# Shaping a minibinder for a bacterial DUF2442 protein

The target is a bacterial DUF2442 domain-containing protein, and the sequence used here may be just one domain of it. Its binding site lies mostly on strands and neighbouring loops.

Target sequence: MPISAIARDPTAVEVTVTDDRLVVVLADGREIAAPLVWFPRLIEASAEARGNWRLIGRGQGIHWPDIDEDVSVASLLKAS

The starting design, a helical minibinder of 73 residues: NLYEHYSYEVINAVGFLLDVLNEPDPKVRRRFMRMEVEKYFDDPEFDEFVKAVGDPELLKSVAELKAEIAAER

The two are predicted to dock like this:
């Protein structure tokens, strides 16, 4: 399998909200993190709401229904 | 083949838009579509690939969102 095909599918497979970061594990093996201060709705959310996320598309987007928050994986990659 | 003439970034962006068209929640669908279209607003390669893919719903949605974004600027 060519490396270029793997590296060009940056979709989320796992999402974790820590005390200070949003951590996203990608299907191509990368892990990216962003400061939680960028996401005020996630800061204010309960642990249950933070854990209640779902993938949009095939994991290019992340949606938290309880707090109506949306994050694009491509946007996280550009900011990093 | 069609994909040999476009960057992987543009291919992935349009691929995501096609996936988002199937999102059942219209508010979520629109938010993600708009974020992607805005990111590539002035990108002629993106525009060319959208046309080359030729999906009627994609074409309509991109055109409507571009018109909305342009009106706000």
């Amino acid at each position: 399998m060519p490396i270029s095909a793997i590296a060009r599918d940056p979709t989320a497979v796992e999402v974790t909200v820590t005390d200070d970061r949003l951590v996203v594990v990608l299907a191509d093996g990368r892990e990216i993190a962003a400061p939680l201060v960028w996401f005020p709705r996630l800061i204010e959310a309960s642990a249950e709401a933070r854990g209640n996320w779902r993938l949009i598309g095939r994991g290019q987007g992340i949606h938290w229904p309880d707090i109506d928050e949306d994050v694009s994986v491509a946007s996280l990659l550009k900011a990093s | 083949n069609l994909y040999e003439h476009y960057s992987y970034e543009v291919i992935n962006a349009v691929g995501f838009l096609l996936d988002v068209l199937n999102e059942p929640d219209p508010k979520v669908r629109r938010r993600f579509m708009r974020m992607e279209v805005e990111k590539y607003f002035d990108d002629p390669e993106f525009d060319e690939f959208v046309k080359a893919v030729g999906d009627p719903e994609l074409l309509k949605s991109v055109a409507e969102l571009k018109a909305e974004i342009a009106a706000e600027r």

On the target, Ile56, Gly61, Ile62 and Val71 offer a largely nonpolar surface. The site also includes the acidic Asp68 and Asp70 and the basic Arg54, Arg58 and Lys78. The binder faces it mainly with its first two helices, and every swap below is in the binder. All structures and outcomes here are computed, and none rests on a binding measurement.

## The two contact helices

What happens when p.Phe16Thr shrinks a first-helix ring resting on target Ile56 and Gln60, while p.Arg31Tyr replaces a second-helix arginine salt-bridged to target Asp68 and Asp70? The modelled interface deteriorates sharply, and the binder has no reliable placement. Losing nonpolar surface and losing charge pairing are both plausible causes, which this variant cannot separate.

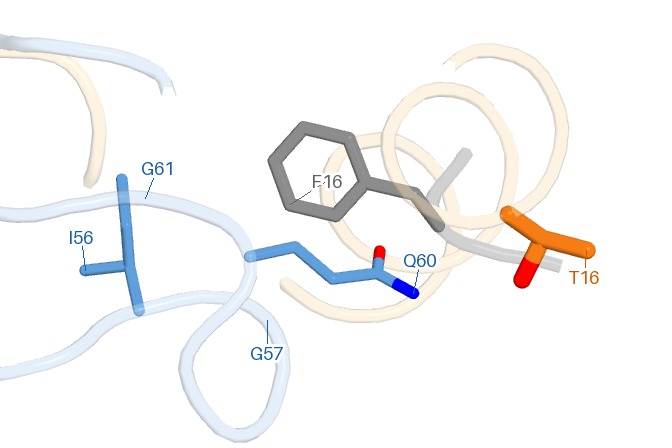
The p.Phe16Thr swap, with the old side chain in gray, the new one in orange, and target Ile56, Gly57, Gln60 and Gly61 in blue. Here and below, any dashes link polar atoms that lie close in one sampled model; a bond that most other predictions lack is treated as absent in the text.

In the binder's second helix, Lys27 pairs with target Asp68, Val28 lies against target Ile56 and His63, and Phe32 covers target Ile56, Gly61, Asp70 and Val71. Binder Lys39 only grazes target Ser72, Ala74, Ser75 and Lys78. How do p.Lys27Asp, p.Val28Glu, p.Phe32Lys and p.Lys39Gln fare together? They are predicted to weaken binding greatly, and no convincing complex emerges. Burying charges against a nonpolar surface is probably costly, though no single swap can be blamed.

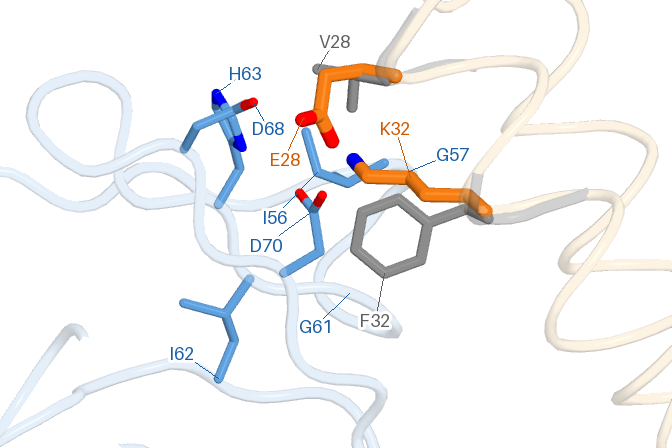
The p.Phe32Lys and p.Val28Glu swaps, overlaid on the earlier pose, with target Ile56, Gly61, His63 and Asp70.

What if only p.Lys27Tyr and p.Lys39Glu are made, changing the partner of target Asp68 and the lysine near target Lys78? The modelled interface improves, making this the best design so far. Binder Tyr27 leans on target Asp68 and hydrogen-bonds to it. Binder Glu39 hydrogen-bonds to target Ser75 and rests against target Lys78, with a backbone hydrogen bond there too. Elsewhere, binder Glu9 pairs with target Lys78, while binder Asn12 and Phe16 reach target Pro10 and Gly61, respectively. Relieving repulsion between lysines may contribute.

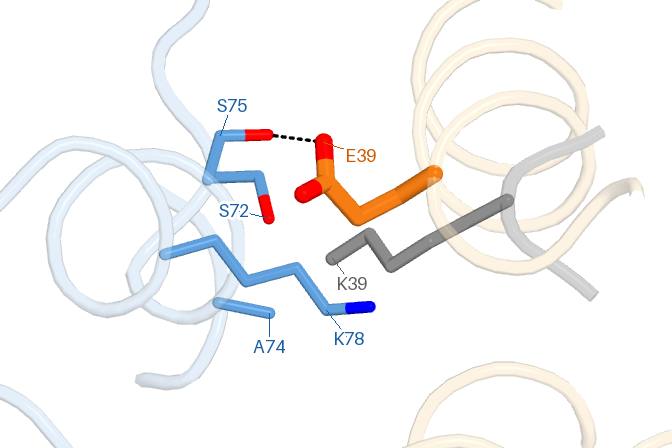
The p.Lys39Glu swap beside target Ser72, Ala74, Ser75 and Lys78.

Now p.Glu9Lys reverses a charge paired with target Lys78, and p.Val28Glu replaces the valine touching target Ile56 and His63. Which way does the prediction move? The modelled interface deteriorates severely, leaving the binder's position uncertain. Both variants containing binder Glu28 fare badly, which suggests that a carboxylate suits target Ile56 poorly, although repulsion from target Lys78 could also matter here.

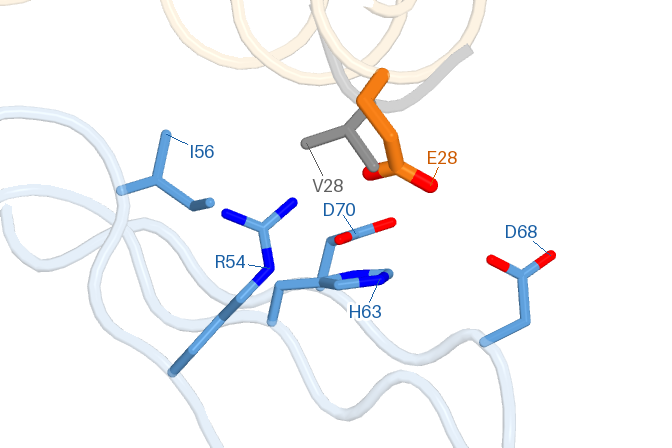
The p.Val28Glu swap, superimposed on the earlier pose, near target Arg54, Ile56, His63, Asp68 and Asp70.

Binder Phe16 now spans target Ile56, Gly57, Gln60 and Gly61, while binder Glu39 engages target Ser75 and Lys78. What follows from p.Phe16Ile with p.Glu39Tyr? Binding is predicted to weaken greatly, with no dependable arrangement of the two proteins. A branched isoleucine may fit the shallow surface around the glycines less well than a flat ring, and tyrosine gives up the negative charge near target Lys78.

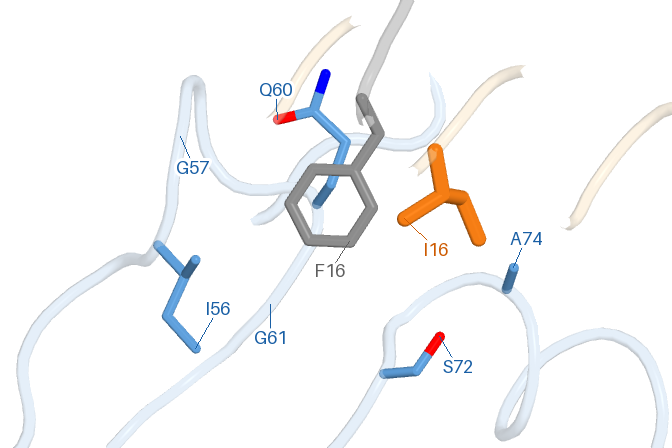
The p.Phe16Ile swap facing target Ile56, Gly57, Gln60 and Gly61.

## The rim and the positions beyond it

What do p.Val20Leu, at a first-helix residue brushing target Ile56, and p.Leu59Ile, at a fourth-helix residue without lasting target contact, do together? The modelled interface improves, and both swaps are carried forward. Binder Leu20 still only brushes target Ile56, and binder Ile59 stays out of the interface. Binder Glu9 trades target Lys78 for Arg8, binder Asn12 hydrogen-bonds to target Gln60, and binder Tyr40 eases off target Lys78. The swapped residues' own contacts do not explain the gain.

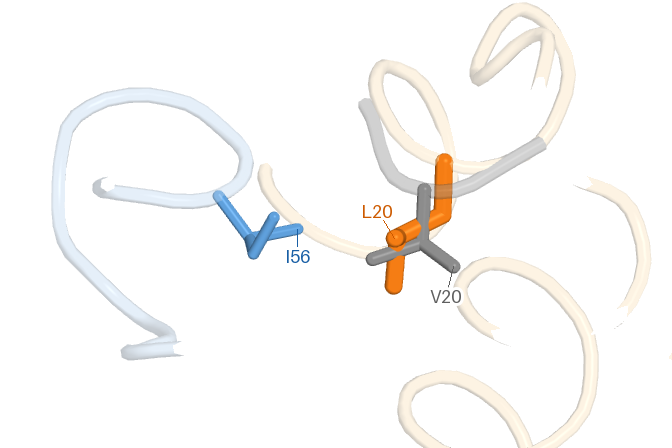
The p.Val20Leu swap next to target Ile56.

By now, binder Tyr27 no longer holds a consistent contact with the target. How does p.Tyr27Lys, a return to the starting residue, compare? It is predicted to strengthen binding and joins the best design so far. The salt bridge to target Asp68 returns, and since this swap stands alone, charge pairing is a likely reason. Binder Asp19 also gains a hydrogen bond to target Gln60 as binder Asn12 loses its own, binder Phe32 meets target Val71, and binder Glu9 releases target Arg8.

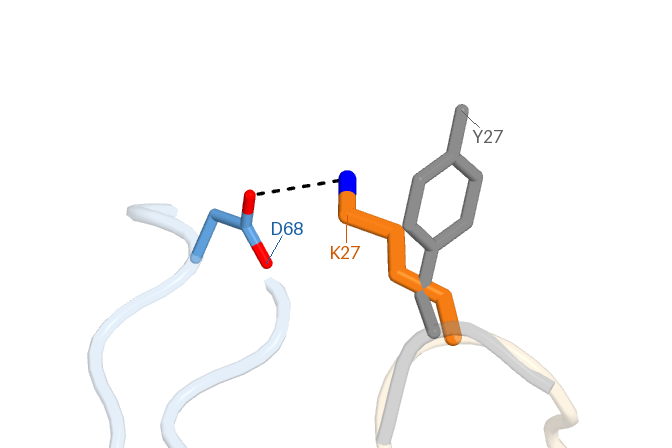
The p.Tyr27Lys swap opposite target Asp68.

What about p.Glu48Ser, which removes a third-helix charge that has no regular partner on the target? Predicted binding is essentially unchanged, and the swap is set aside. The serine finds no partner either, consistent with a position outside the interface.

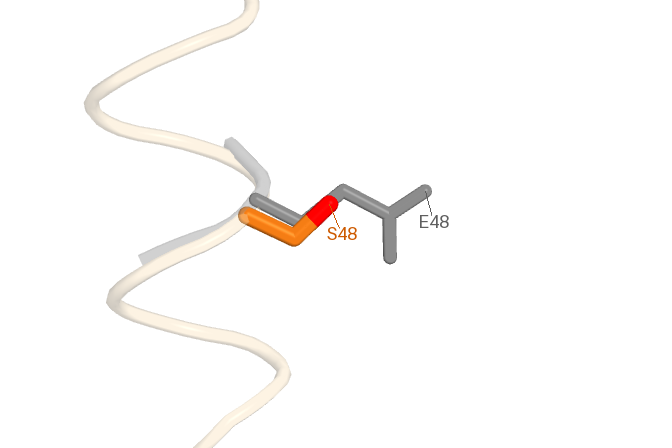
The p.Glu48Ser swap, with no target residue near enough to draw.

## The strand surface and its flanks

Binder Glu4 sits in a loop with no persistent target contact, whereas binder Phe32 covers target Ile56, Gly61, Asp70 and Val71. What comes of p.Glu4Asp with p.Phe32Val? The modelled interface deteriorates markedly. Binder Asp4 remains unengaged, and binder Val32 keeps target Ile56 and Asp70 but loses Gly61 and Val71. Binder Phe16 also shifts from target Ile56 toward Gly57 and Gly61. Valine seems too short to fill the ring's place.

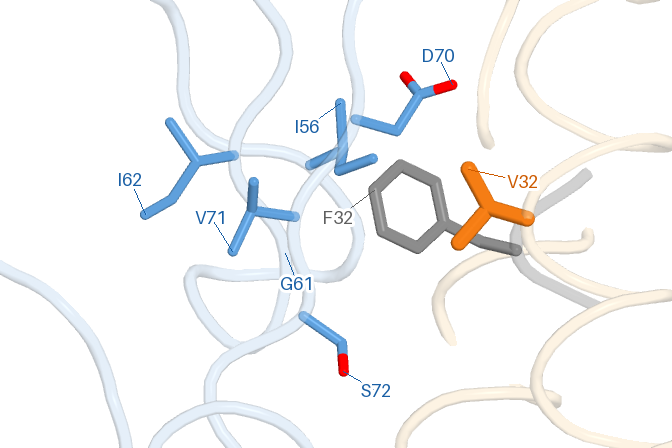
The p.Phe32Val swap over target Ile56, Gly61, Ile62, Asp70, Val71 and Ser72.

Binder Asp19 pairs with target Arg58 and hydrogen-bonds to target Gln60, and binder Glu39 now forms a salt bridge with target Lys78. How does the design respond to p.Asp19Ser and p.Glu39Asn? Together they are predicted to weaken binding greatly. Binder Ser19 merely skims target Gly57, although binder Asn39 makes hydrogen bonds with target Ser75 and Lys78, the latter through backbone. Neutral contacts apparently do not make up for the lost charge pairing, but each swap's share is unknown.

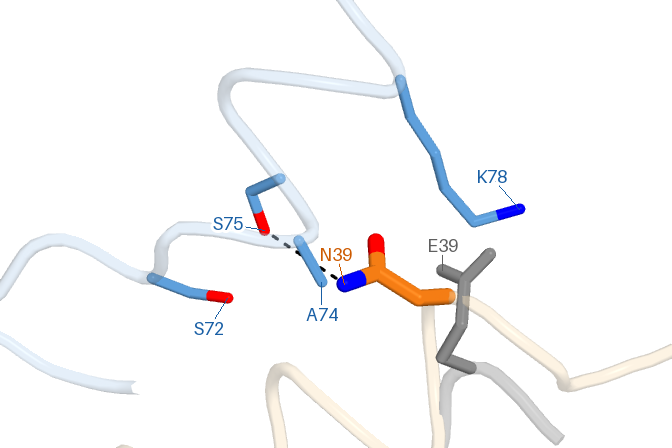
The p.Glu39Asn swap alongside target Ser72, Ala74, Ser75 and Lys78.

What is the effect of p.Asn1Ser, at the start of the binder chain, where the asparagine has no stable target contact? The modelled interface holds about level, so the asparagine stays. Serine is likewise unengaged, which probably explains the indifference.

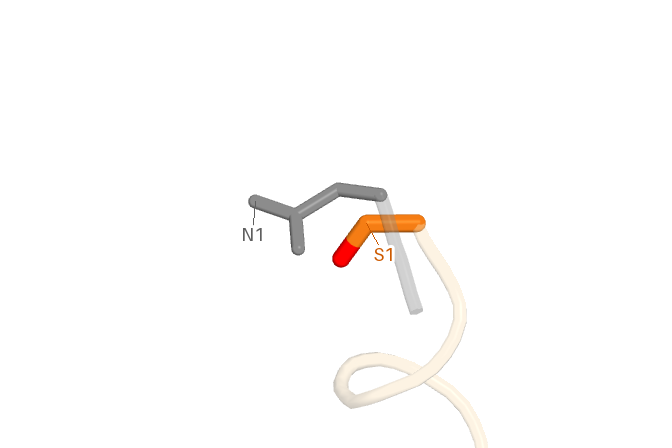
The p.Asn1Ser swap, with no target residue within drawing range.

Suppose p.Phe16Thr replaces the ring on target Ile56 and Gln60, and p.Tyr40Trp enlarges a second-helix residue just touching target Lys78. What then? The modelled interface deteriorates, and neither swap is kept. Binder Thr16 retains target Gln60 but loses Ile56, while binder Trp40 makes no lasting contact. Reduced nonpolar coverage would fit all the variants at binder position 16, though each includes another swap.

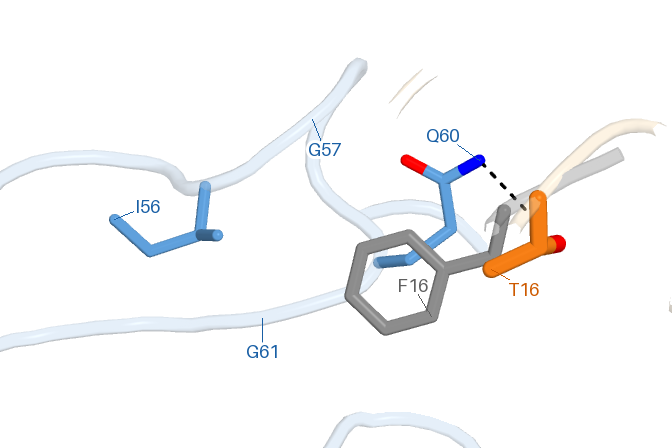
The p.Phe16Thr swap against target Ile56, Gly57, Gln60 and Gly61.

And what does p.Phe32Val do alone, replacing the ring that lies on target Ile56, Gly61, Asp70 and Val71? Binding is predicted to weaken steeply. Once more the valine misses target Gly61 and Val71, and binder Phe16 slips off target Ile56. This swap is therefore enough for a large loss, suggesting that the position needs size and shape as well as nonpolar character.

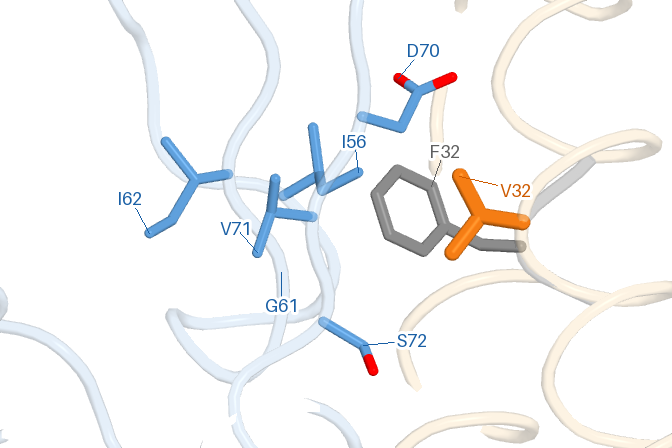
The p.Phe32Val swap with target Ile56, Gly61, Ile62, Asp70, Val71 and Ser72.

## Around target Gln60 and Asp70

Binder Arg31 forms salt bridges with target Asp68 and Asp70, binder Glu36 lightly touches target Ser72, and binder Gly15 and Glu48 have no settled target contact. Where do p.Gly15Asn, p.Arg31Asn, p.Glu36Val and p.Glu48Ser lead? The modelled interface improves, and all four enter the best design so far.

Binder Asn31 hydrogen-bonds to target Asp70 and binder Asn15 grazes target Gln60, while binder Val36 and Ser48 stay unengaged. Binder Asn12 gains a backbone hydrogen bond with target Gln60, and binder Phe16 and Phe32 extend to target Gly57 and Ser72, respectively. Perhaps shorter side chains let the second helix settle closer, offsetting the lost salt bridges. The credit belongs to the group, although p.Glu48Ser makes little difference when tried alone.

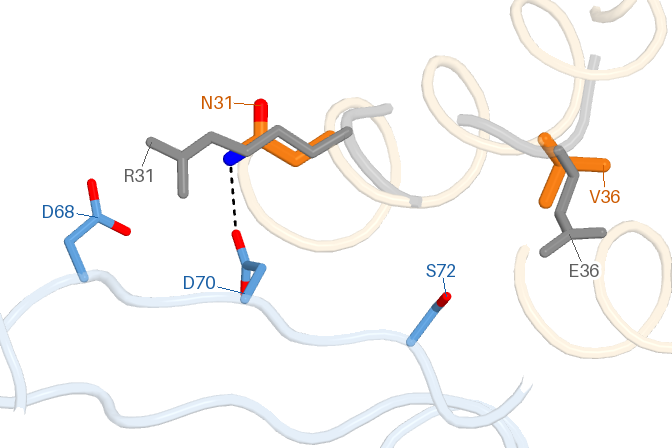
The p.Arg31Asn and p.Glu36Val swaps near target Asp68, Asp70 and Ser72.

Binder Phe32 now spreads across target Ile56, Gly61, Ile62, Asp70, Val71 and Ser72. What happens when p.Phe32Lys accompanies p.Asn12Tyr, at the residue sharing a backbone hydrogen bond with target Gln60? The modelled interface deteriorates drastically, and the binder cannot be placed with confidence. A flexible, charged lysine is probably a poor substitute for the ring, and the bulky tyrosine may add to the trouble.

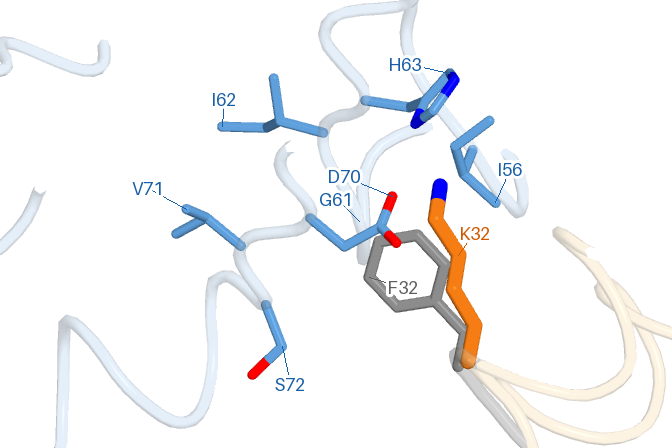
The p.Phe32Lys swap, laid onto the earlier pose, among target Ile56, Gly61, Ile62, His63, Asp70, Val71 and Ser72.

How does the design fare if p.Phe32Ala trims that same ring to a methyl group and p.Glu23Val replaces the loop residue salt-bridged to target Arg54? The pair is predicted to weaken binding severely, and no trustworthy complex results. Alanine likely leaves even more surface uncovered than valine does, while the missing charge may compound the loss.

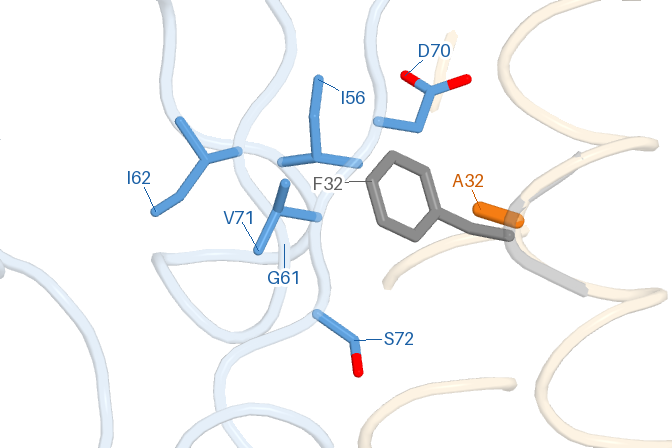
The p.Phe32Ala swap, mapped onto the earlier pose, with target Ile56, Gly61, Ile62, Asp70, Val71 and Ser72.

## The interface as a whole

The best design overall carries p.Gly15Asn, p.Val20Leu, p.Arg31Asn, p.Glu36Val, p.Lys39Glu, p.Glu48Ser and p.Leu59Ile, with lysine restored at binder position 27. Its modelled interface is greatly improved over the start and is predicted with confidence.

Final sequence: NLYEHYSYEVINAVNFLLDLLNEPDPKVRRNFMRMVVEEYFDDPEFDSFVKAVGDPELIKSVAELKAEIAAER

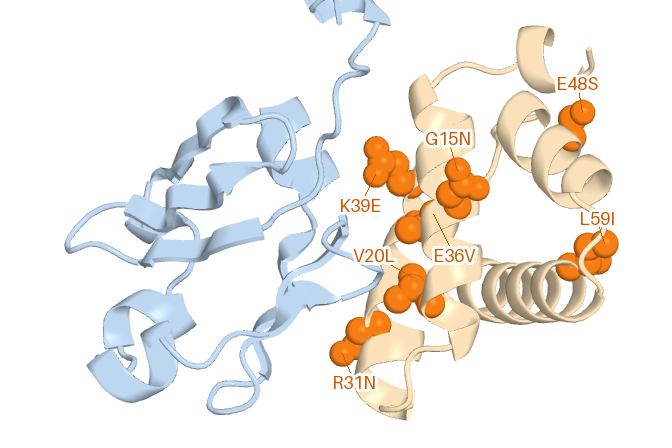
The whole final complex, with the target in pale blue, the binder in pale orange, and side chains that differ from the start as orange spheres.

What does this target want from a binder? The predictions favor a nonpolar centre around target Ile56. The clearest case is a large aromatic side chain at binder position 32, reaching across to target Gly61 and Val71. A ring at binder position 16 and a small nonpolar residue at 28 also appear favored, though that evidence comes from combined swaps. Binder Met35 adds packing against target Asp70 but is never varied.

Around this centre, the predictions favor complementary charges: binder Lys27 for target Asp68, supported by a lone swap, and more tentatively binder Asp19, Glu23 and Glu39 for target Arg58, Arg54 and Lys78, respectively. Neutral hydrogen bonding serves between binder Asn31 and target Asp70, and between binder Asn12 and target Gln60. The changes to avoid, by these predictions, are shrinking either ring, putting charge into the nonpolar centre, and stripping the acids that face the target's basic residues.